User: The target is a DUF4279 domain-containing protein from Alteromonadales, possibly just one domain of it.

Target sequence: MACYLRVYGDDLNVIELLEAHNIKPSKIWKKGLPRFKSAPSKLNSNSGFNVLISGAEWDEFEKQKLDALKYLEEHKSTLSSIAMYSGVDSGYLDFGIEWRDVTVQCDSFPPNLIKLVGQIGFGIELSQYTPDEEDD

Starting nanobody: QVQLVESGGGLVQVGGSLRLSCVVSGSIFSLSIVGWYRQAPGKRREMVADINIEDLTAYAGSVKGRFTISRDNAKKTSYLQMNNVKPEDTGVYYCRLKFLRPYWGQGTQVTVSS

The predicted pose of the binder on its target:
Amino acid sequence: MACYLRVYGDDLNVIELLEAHNIKPSKIWKKGLPRFKSAPSKLNSNSGFNVLISGAEWDEFEKQKLDALKYLEEHKSTLSSIAMYSGVDSGYLDFGIEWRDVTVQCDSFPPNLIKLVGQIGFGIELSQYTPDEEDD
Amino acid sequence: QVQLVESGGGLVQVGGSLRLSCVVSGSIFSLSIVGWYRQAPGKRREMVADINIEDLTAYAGSVKGRFTISRDNAKKTSYLQMNNVKPEDTGVYYCRLKFLRPYWGQGTQVTVSS
């Protein structure tokens, strides 16, 4: 439930992409295979991979952002190449954060993280979880 | 609304040159990775060239050194200069714009004759 890089596409040869860039994924999925272990009738609509960027928890959003910034700085050239790889349709940094019990929840990103993600050609996703959804 | 219109396709002799153009309607052109893909009959669509917002380029190995991608943000146009073409370059060439998700043109046919 942390920060992940996600890269996917409808016609992506995910194994070829990973080998070409020497990437160690946390998870791989392939189009037409089961999407969920518990619901095998739901099939993936695309192929892709993710990488665990930060193991920081939902309540450690600042650490997630710092870890992401370090990862993007270290891998900018490789990630830019991945974003332009044959069959890659989308790439996102996905931040998993806690839905807090507040009237208005503000979660912000530093300008340099936004700049790097954009330069690479990826987007940002913010996944907001309640404690109950973690156990389901 | 984003529309992509390719042009410049046609018949070209082996070893010849051809320039493809893709005109994009929409303000997201300069914010996007722009690319060219191609598809030969009975084959999967494959990447030919991409160019990102900082003008970093990537090419398929089969076209490297022969093809050049470029962009003109003021004209919202991408170009693919195809030099020293080979029979295996025959196919339908698609312009692709990637901004959060891909947008595709309808394609333009390139036929390389010997």

Where is the site?

Model: It spans helical residues of the target, including Lys76, Ala83, Met84 and Gln119, and a loop leading into a strand bearing Asp89, Ser90 and Tyr92. Numbering is sequential along each chain, without an antibody scheme. All structures and outcomes here are computed predictions about the interface, not measurements. Each mutant is built from and compared with the best design so far, the reference.

User: Is the predicted effect of L56M on affinity positive, negative, or null?

Model: Positive, so this mutant becomes the reference. In the binder's CDR2, Leu56 rests against target Met84. Methionine keeps that contact and also reaches target Ser80, so its longer, flexible chain probably covers the helix better.

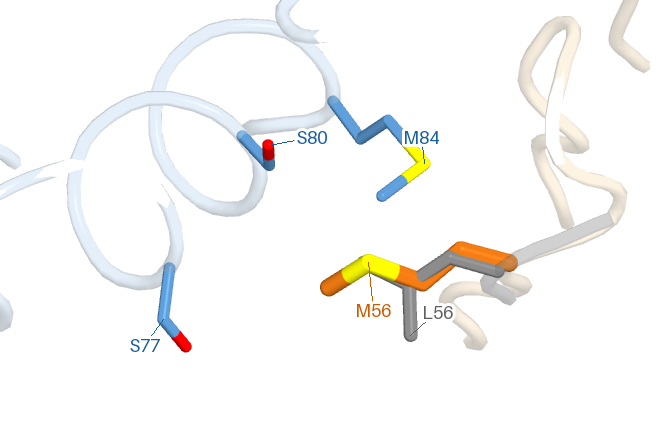
L56M, with the old side chain gray, the new one orange, and target Ser77, Ser80 and Met84 blue. Only one of the repeated predictions is pictured each time, with dashes for its possible hydrogen bonds; the text counts only contacts that most of the models share.

User: With K98N, is modelled binding tightened or loosened?

Model: Tightened, by the look of it, and the replacement is kept. In CDR3, Lys98 hydrogen-bonds to the backbone of target Ala83 and lies against Asp89. Asparagine bonds to the Asp89 backbone instead, suggesting that a short amide suits this strand better than a long, charged chain.

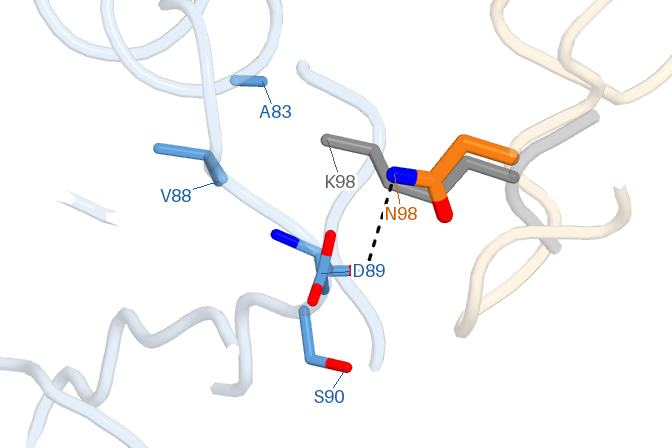
K98N beside target Ala83, Val88, Asp89 and Ser90.

User: What would you expect from A58N?

Model: Expect much weaker binding, likely. Ala58 in CDR2 sits against target Met84, whereas the mutant cannot be placed reliably on the target. A polar amide may be a poor neighbour for that nonpolar side chain.

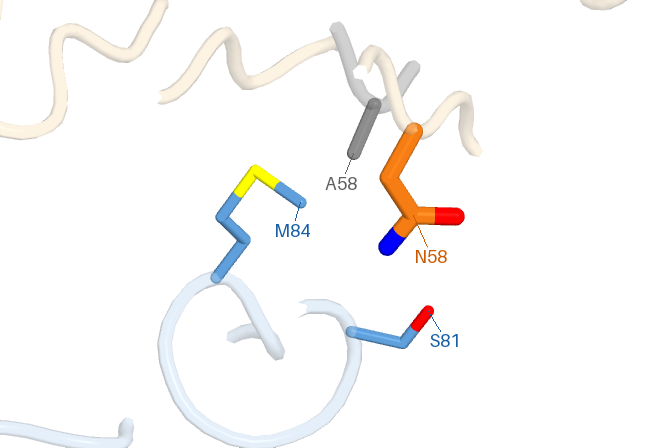
A58N near target Ser81 and Met84.

User: Is the computed effect of D50Q, L100S and R101K together positive, negative, or null?

Model: Strongly negative. In the reference, Asp50 of CDR2 touches target Met84. In CDR3, Leu100 bonds through its backbone to target Ser90 and leans on Tyr92, while Arg101 only grazes the strand. No dependable complex emerges for the mutant, and no single replacement can be blamed.

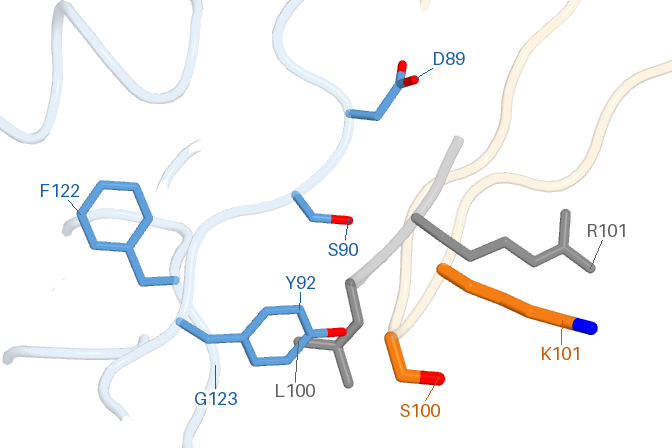
L100S and R101K with target Asp89, Ser90 and Tyr92.

User: Do N98R, R101Q and P102L tighten or loosen predicted binding?

Model: They loosen it greatly. These CDR3 positions gather around target Asp89, where the binder's Asn98 bonds to the backbone and Pro102 nestles alongside. Losing the amide or proline's rigidity could unsettle the loop, but the mutant's placement is too uncertain to tell.

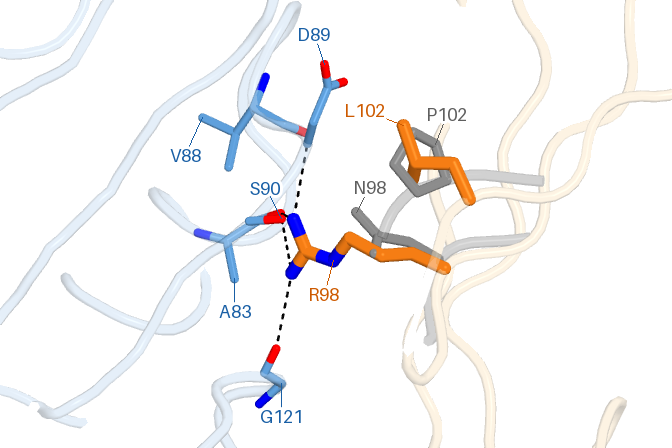
N98R and P102L near target Val88, Asp89 and Ser90.

User: What should I expect with N52S, R96K and N98H?

Model: Expect far weaker binding, with no trustworthy docking arrangement. The binder's Asn52 normally touches target Met84, while Arg96 bonds to the target's Val88 backbone and forms a salt bridge with Asp89. Lysine keeps the charge but lacks arginine's spread of hydrogen-bond donors. That may matter, though losing either asparagine could too.

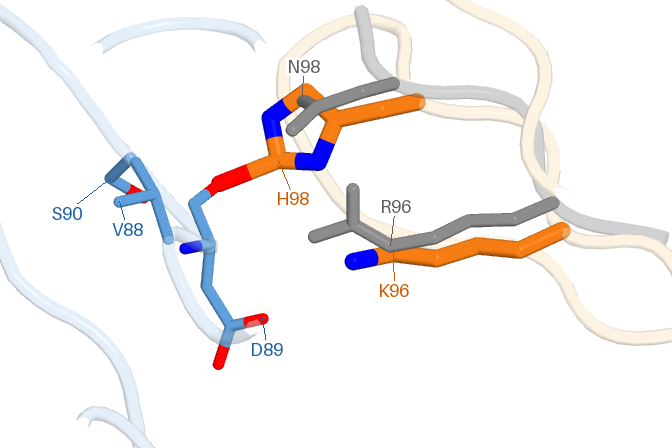
N98H and R96K beside target Val88, Asp89 and Ser90.

User: Is F99Y positive, negative, or null for predicted affinity?

Model: Positive, and it joins L56M and K98N in the reference. The replacement adds a hydroxyl to an aromatic ring in CDR3. Neither residue touches the target consistently, so the contacts do not explain the gain.

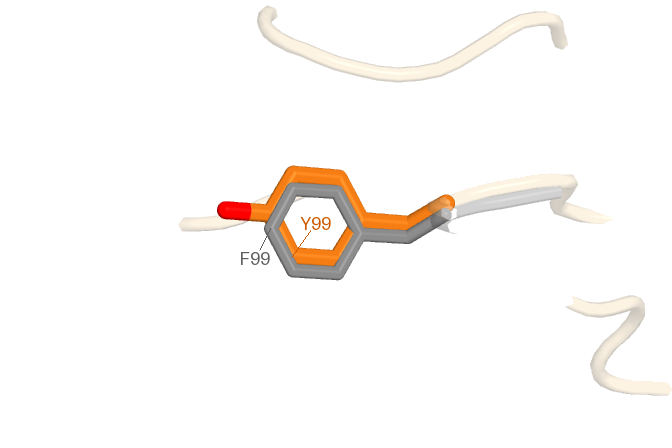
F99Y, with no target residue close enough to draw.

User: With E54A, A58V and L100G, is modelled binding tightened or loosened?

Model: Seemingly neither, so the reference stays. In CDR2, Ala54 gives up glutamate's salt bridge to target Lys76 and its hydrogen bond and packing with Gln119. Val58 still meets target Met84. Gly100 retains the backbone bond to target Ser90 but loses leucine's contact with Tyr92. Either these losses cost little or something compensates.

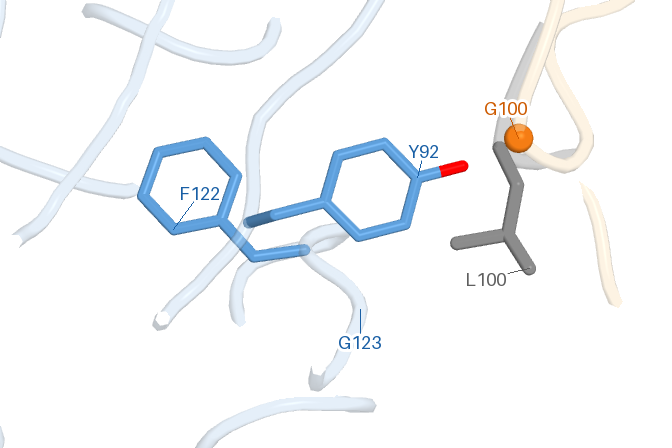
L100G near target Tyr92, Phe122 and Gly123.

User: What would you expect from E54A alone?

Model: Expect weaker binding, likely. The links to target Lys76 and Gln119 vanish, and binder Met56 slips off target Met84, although binder Leu100 gains a backbone bond to Tyr92. Glutamate appears to help anchor CDR2, which suggests that A58V, L100G or both offset its loss in the previous mutant.

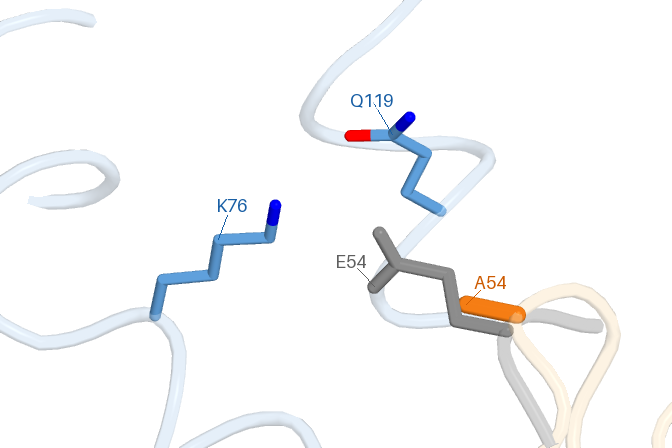
E54A beside target Lys76 and Gln119.

User: Is the computed effect of E54N positive, negative, or null?

Model: Negative, by a wide margin, and the binder finds no convincing position. Asparagine can hydrogen-bond, but it is neutral and shorter than glutamate. It cannot form the salt bridge with target Lys76 and may fall short of Gln119.

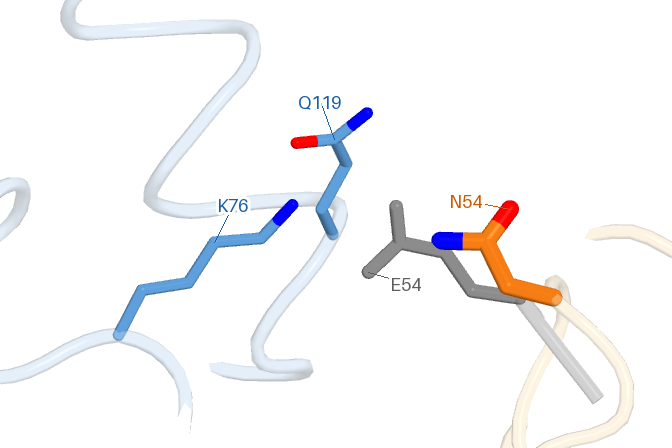
E54N laid onto the earlier design's pose, with target Lys76 and Gln119.

User: Do I33T, I51T and R101Y tighten or loosen predicted binding?

Model: They loosen it sharply, leaving the complex uncertain. In the reference, Ile33 of CDR1 covers target Ala83 and Met84, whereas binder Ile51 and Arg101 make only glancing contacts. A smaller, more polar threonine at 33 might weaken that nonpolar patch, but its effect is not isolated.

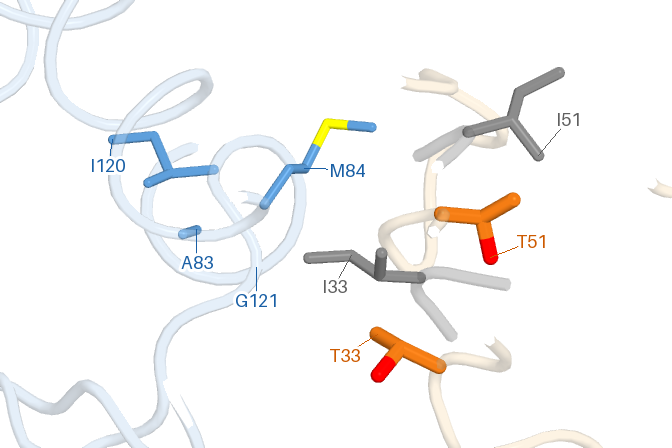
I33T and I51T near target Ala83, Met84 and Ile120.

User: What would you expect if M56E, N98K and L100G were applied?

Model: Expect much weaker binding. The binder's Glu56 only skims target Ser80 and Met84, where methionine fits closely. Lys98 trades asparagine's backbone bonds, which in this reference reach both target Val88 and Asp89, for one to Ala83. Gly100 bonds to target Tyr92 instead of Ser90. The first two undo helpful replacements, making them plausible causes.

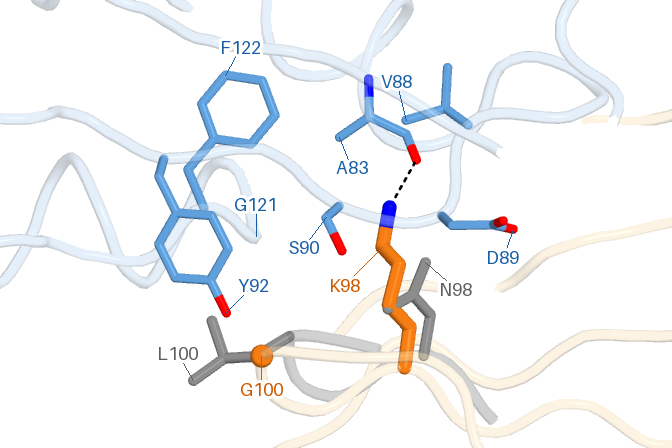
N98K and L100G with target Ala83, Val88, Asp89, Ser90 and Tyr92.

User: Is the predicted effect of V34L positive, negative, or null?

Model: Roughly null, and it is not carried forward. Neither valine nor the larger leucine at this CDR1 position makes lasting contact with the target, which fits the lack of change.

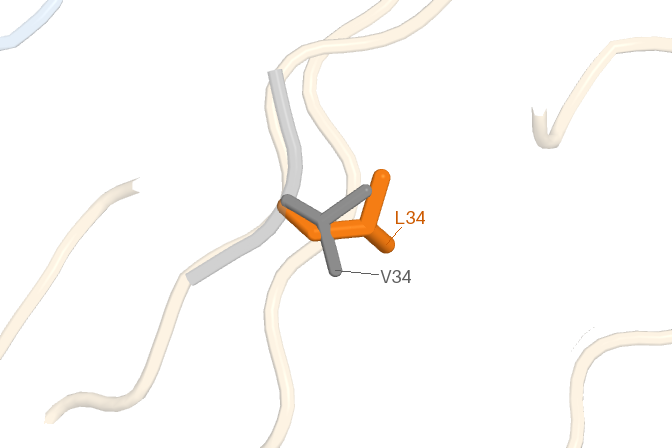
V34L, with no target residue near enough to show.

User: With M56E alone, is modelled binding tightened or loosened?

Model: Loosened considerably. Methionine's packing against target Ser80 and Met84 dwindles to a light touch, and binder Glu54 loses its salt bridge to Lys76 and hydrogen bond to Gln119. A carboxylate probably suits this patch poorly, and a second negative charge near Glu54 may disturb its pairing.

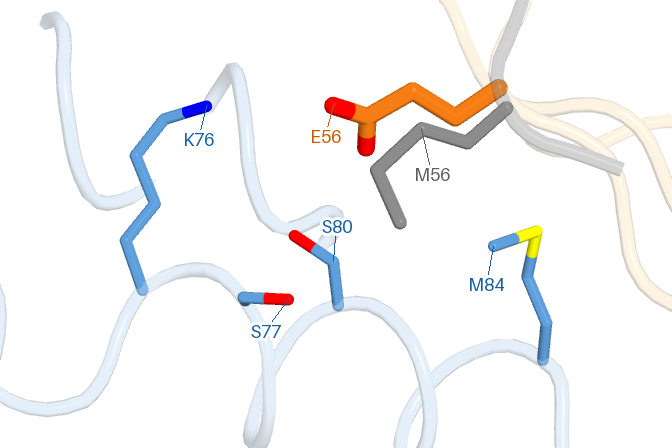
M56E beside target Lys76, Ser77, Ser80 and Met84.

User: What should I expect from N52W?

Model: Expect far weaker binding, probably. Asn52 in CDR2 fits against target Met84, and with tryptophan there is no credible bound arrangement. The bulky indole may simply lack room against the target's helices.

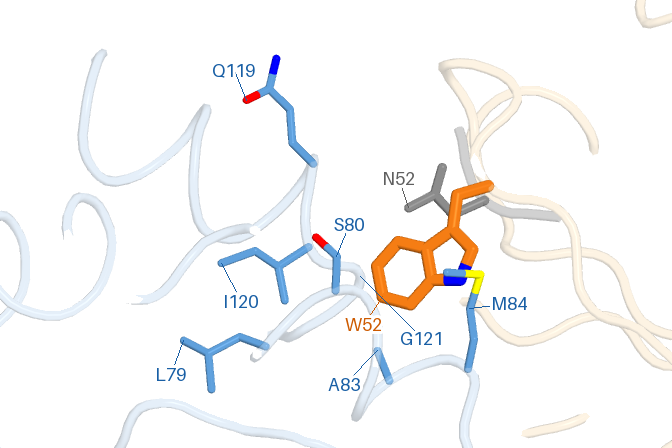
N52W laid onto the earlier design's pose, with target Ser80, Ala83, Met84 and Gln119.

User: Are D50S, I51T and L100G together positive, negative, or null for predicted affinity?

Model: Positive, and all three enter the reference. The binder's Ser50 still meets target Met84, and Thr51 brushes it as isoleucine does. Gly100 loses leucine's packing on target Tyr92 but makes backbone bonds to both Ser90 and Tyr92. Removing a charge beside Met84 may help, as may a more flexible CDR3 backbone, but the credit belongs to the set.

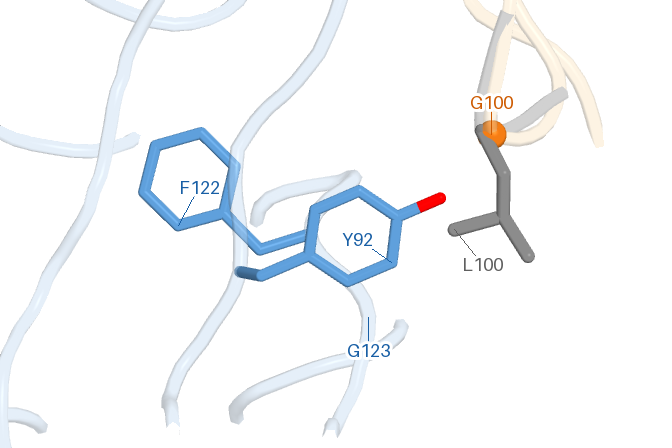
L100G beside target Tyr92, Phe122 and Gly123.

User: Does N98K on this reference tighten or loosen predicted binding?

Model: It loosens it, so Asn98 stays. Lysine again bonds to the target's Ala83 backbone and rests on Asp89, giving up the backbone bonds to Val88 and Asp89. Despite the nearby acidic side chain, gripping the backbone seems worth more here than a positive charge.

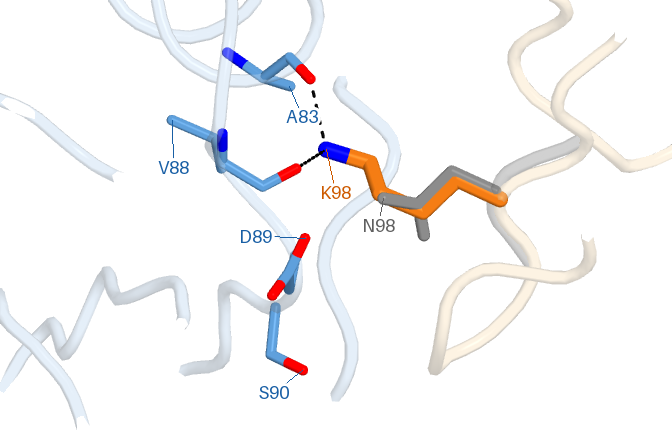
N98K with target Ala83, Val88, Asp89 and Ser90.

User: Which design comes out best overall?

Model: The one carrying D50S, I51T, L56M, K98N, F99Y and L100G. It is predicted to bind far better than the start, with a confidently modelled interface.

Final sequence: QVQLVESGGGLVQVGGSLRLSCVVSGSIFSLSIVGWYRQAPGKRREMVASTNIEDMTAYAGSVKGRFTISRDNAKKTSYLQMNNVKPEDTGVYYCRLNYGRPYWGQGTQVTVSS

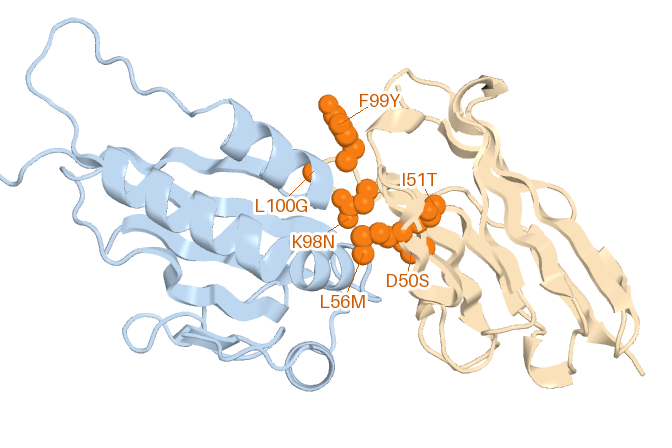
The whole final complex, with the target pale blue, the binder pale orange and side chains that differ from the start as orange spheres.

User: What does this target want from a binder?

Model: The predictions favor a close, uncharged surround for target Met84, formed by binder Ile33, Ser50, Asn52, Met56 and Ala58. Position 56 does best with a long nonpolar chain that also reaches target Ser80. Nearby, they favor glutamate at binder position 54, pairing with target Lys76 and joining binder Ile53 against Gln119.

Along the target's loop and strand, they favor hydrogen bonds involving the backbone. The binder's framework residues Met47 and Tyr37 engage target Ser86 and Gly87. In CDR3, Arg96 and the short amide of Asn98 hold target Val88 and Asp89, with arginine supplying a salt bridge and Pro102 packing alongside. Binder position 100 reaches target Ser90 and Tyr92 through its main chain, so glycine can serve there.

The predictions argue against a negative charge at binder position 56, a bulky ring at 52, a polar amide at 58, lysine at 98, and shorter, neutral residues in place of Glu54.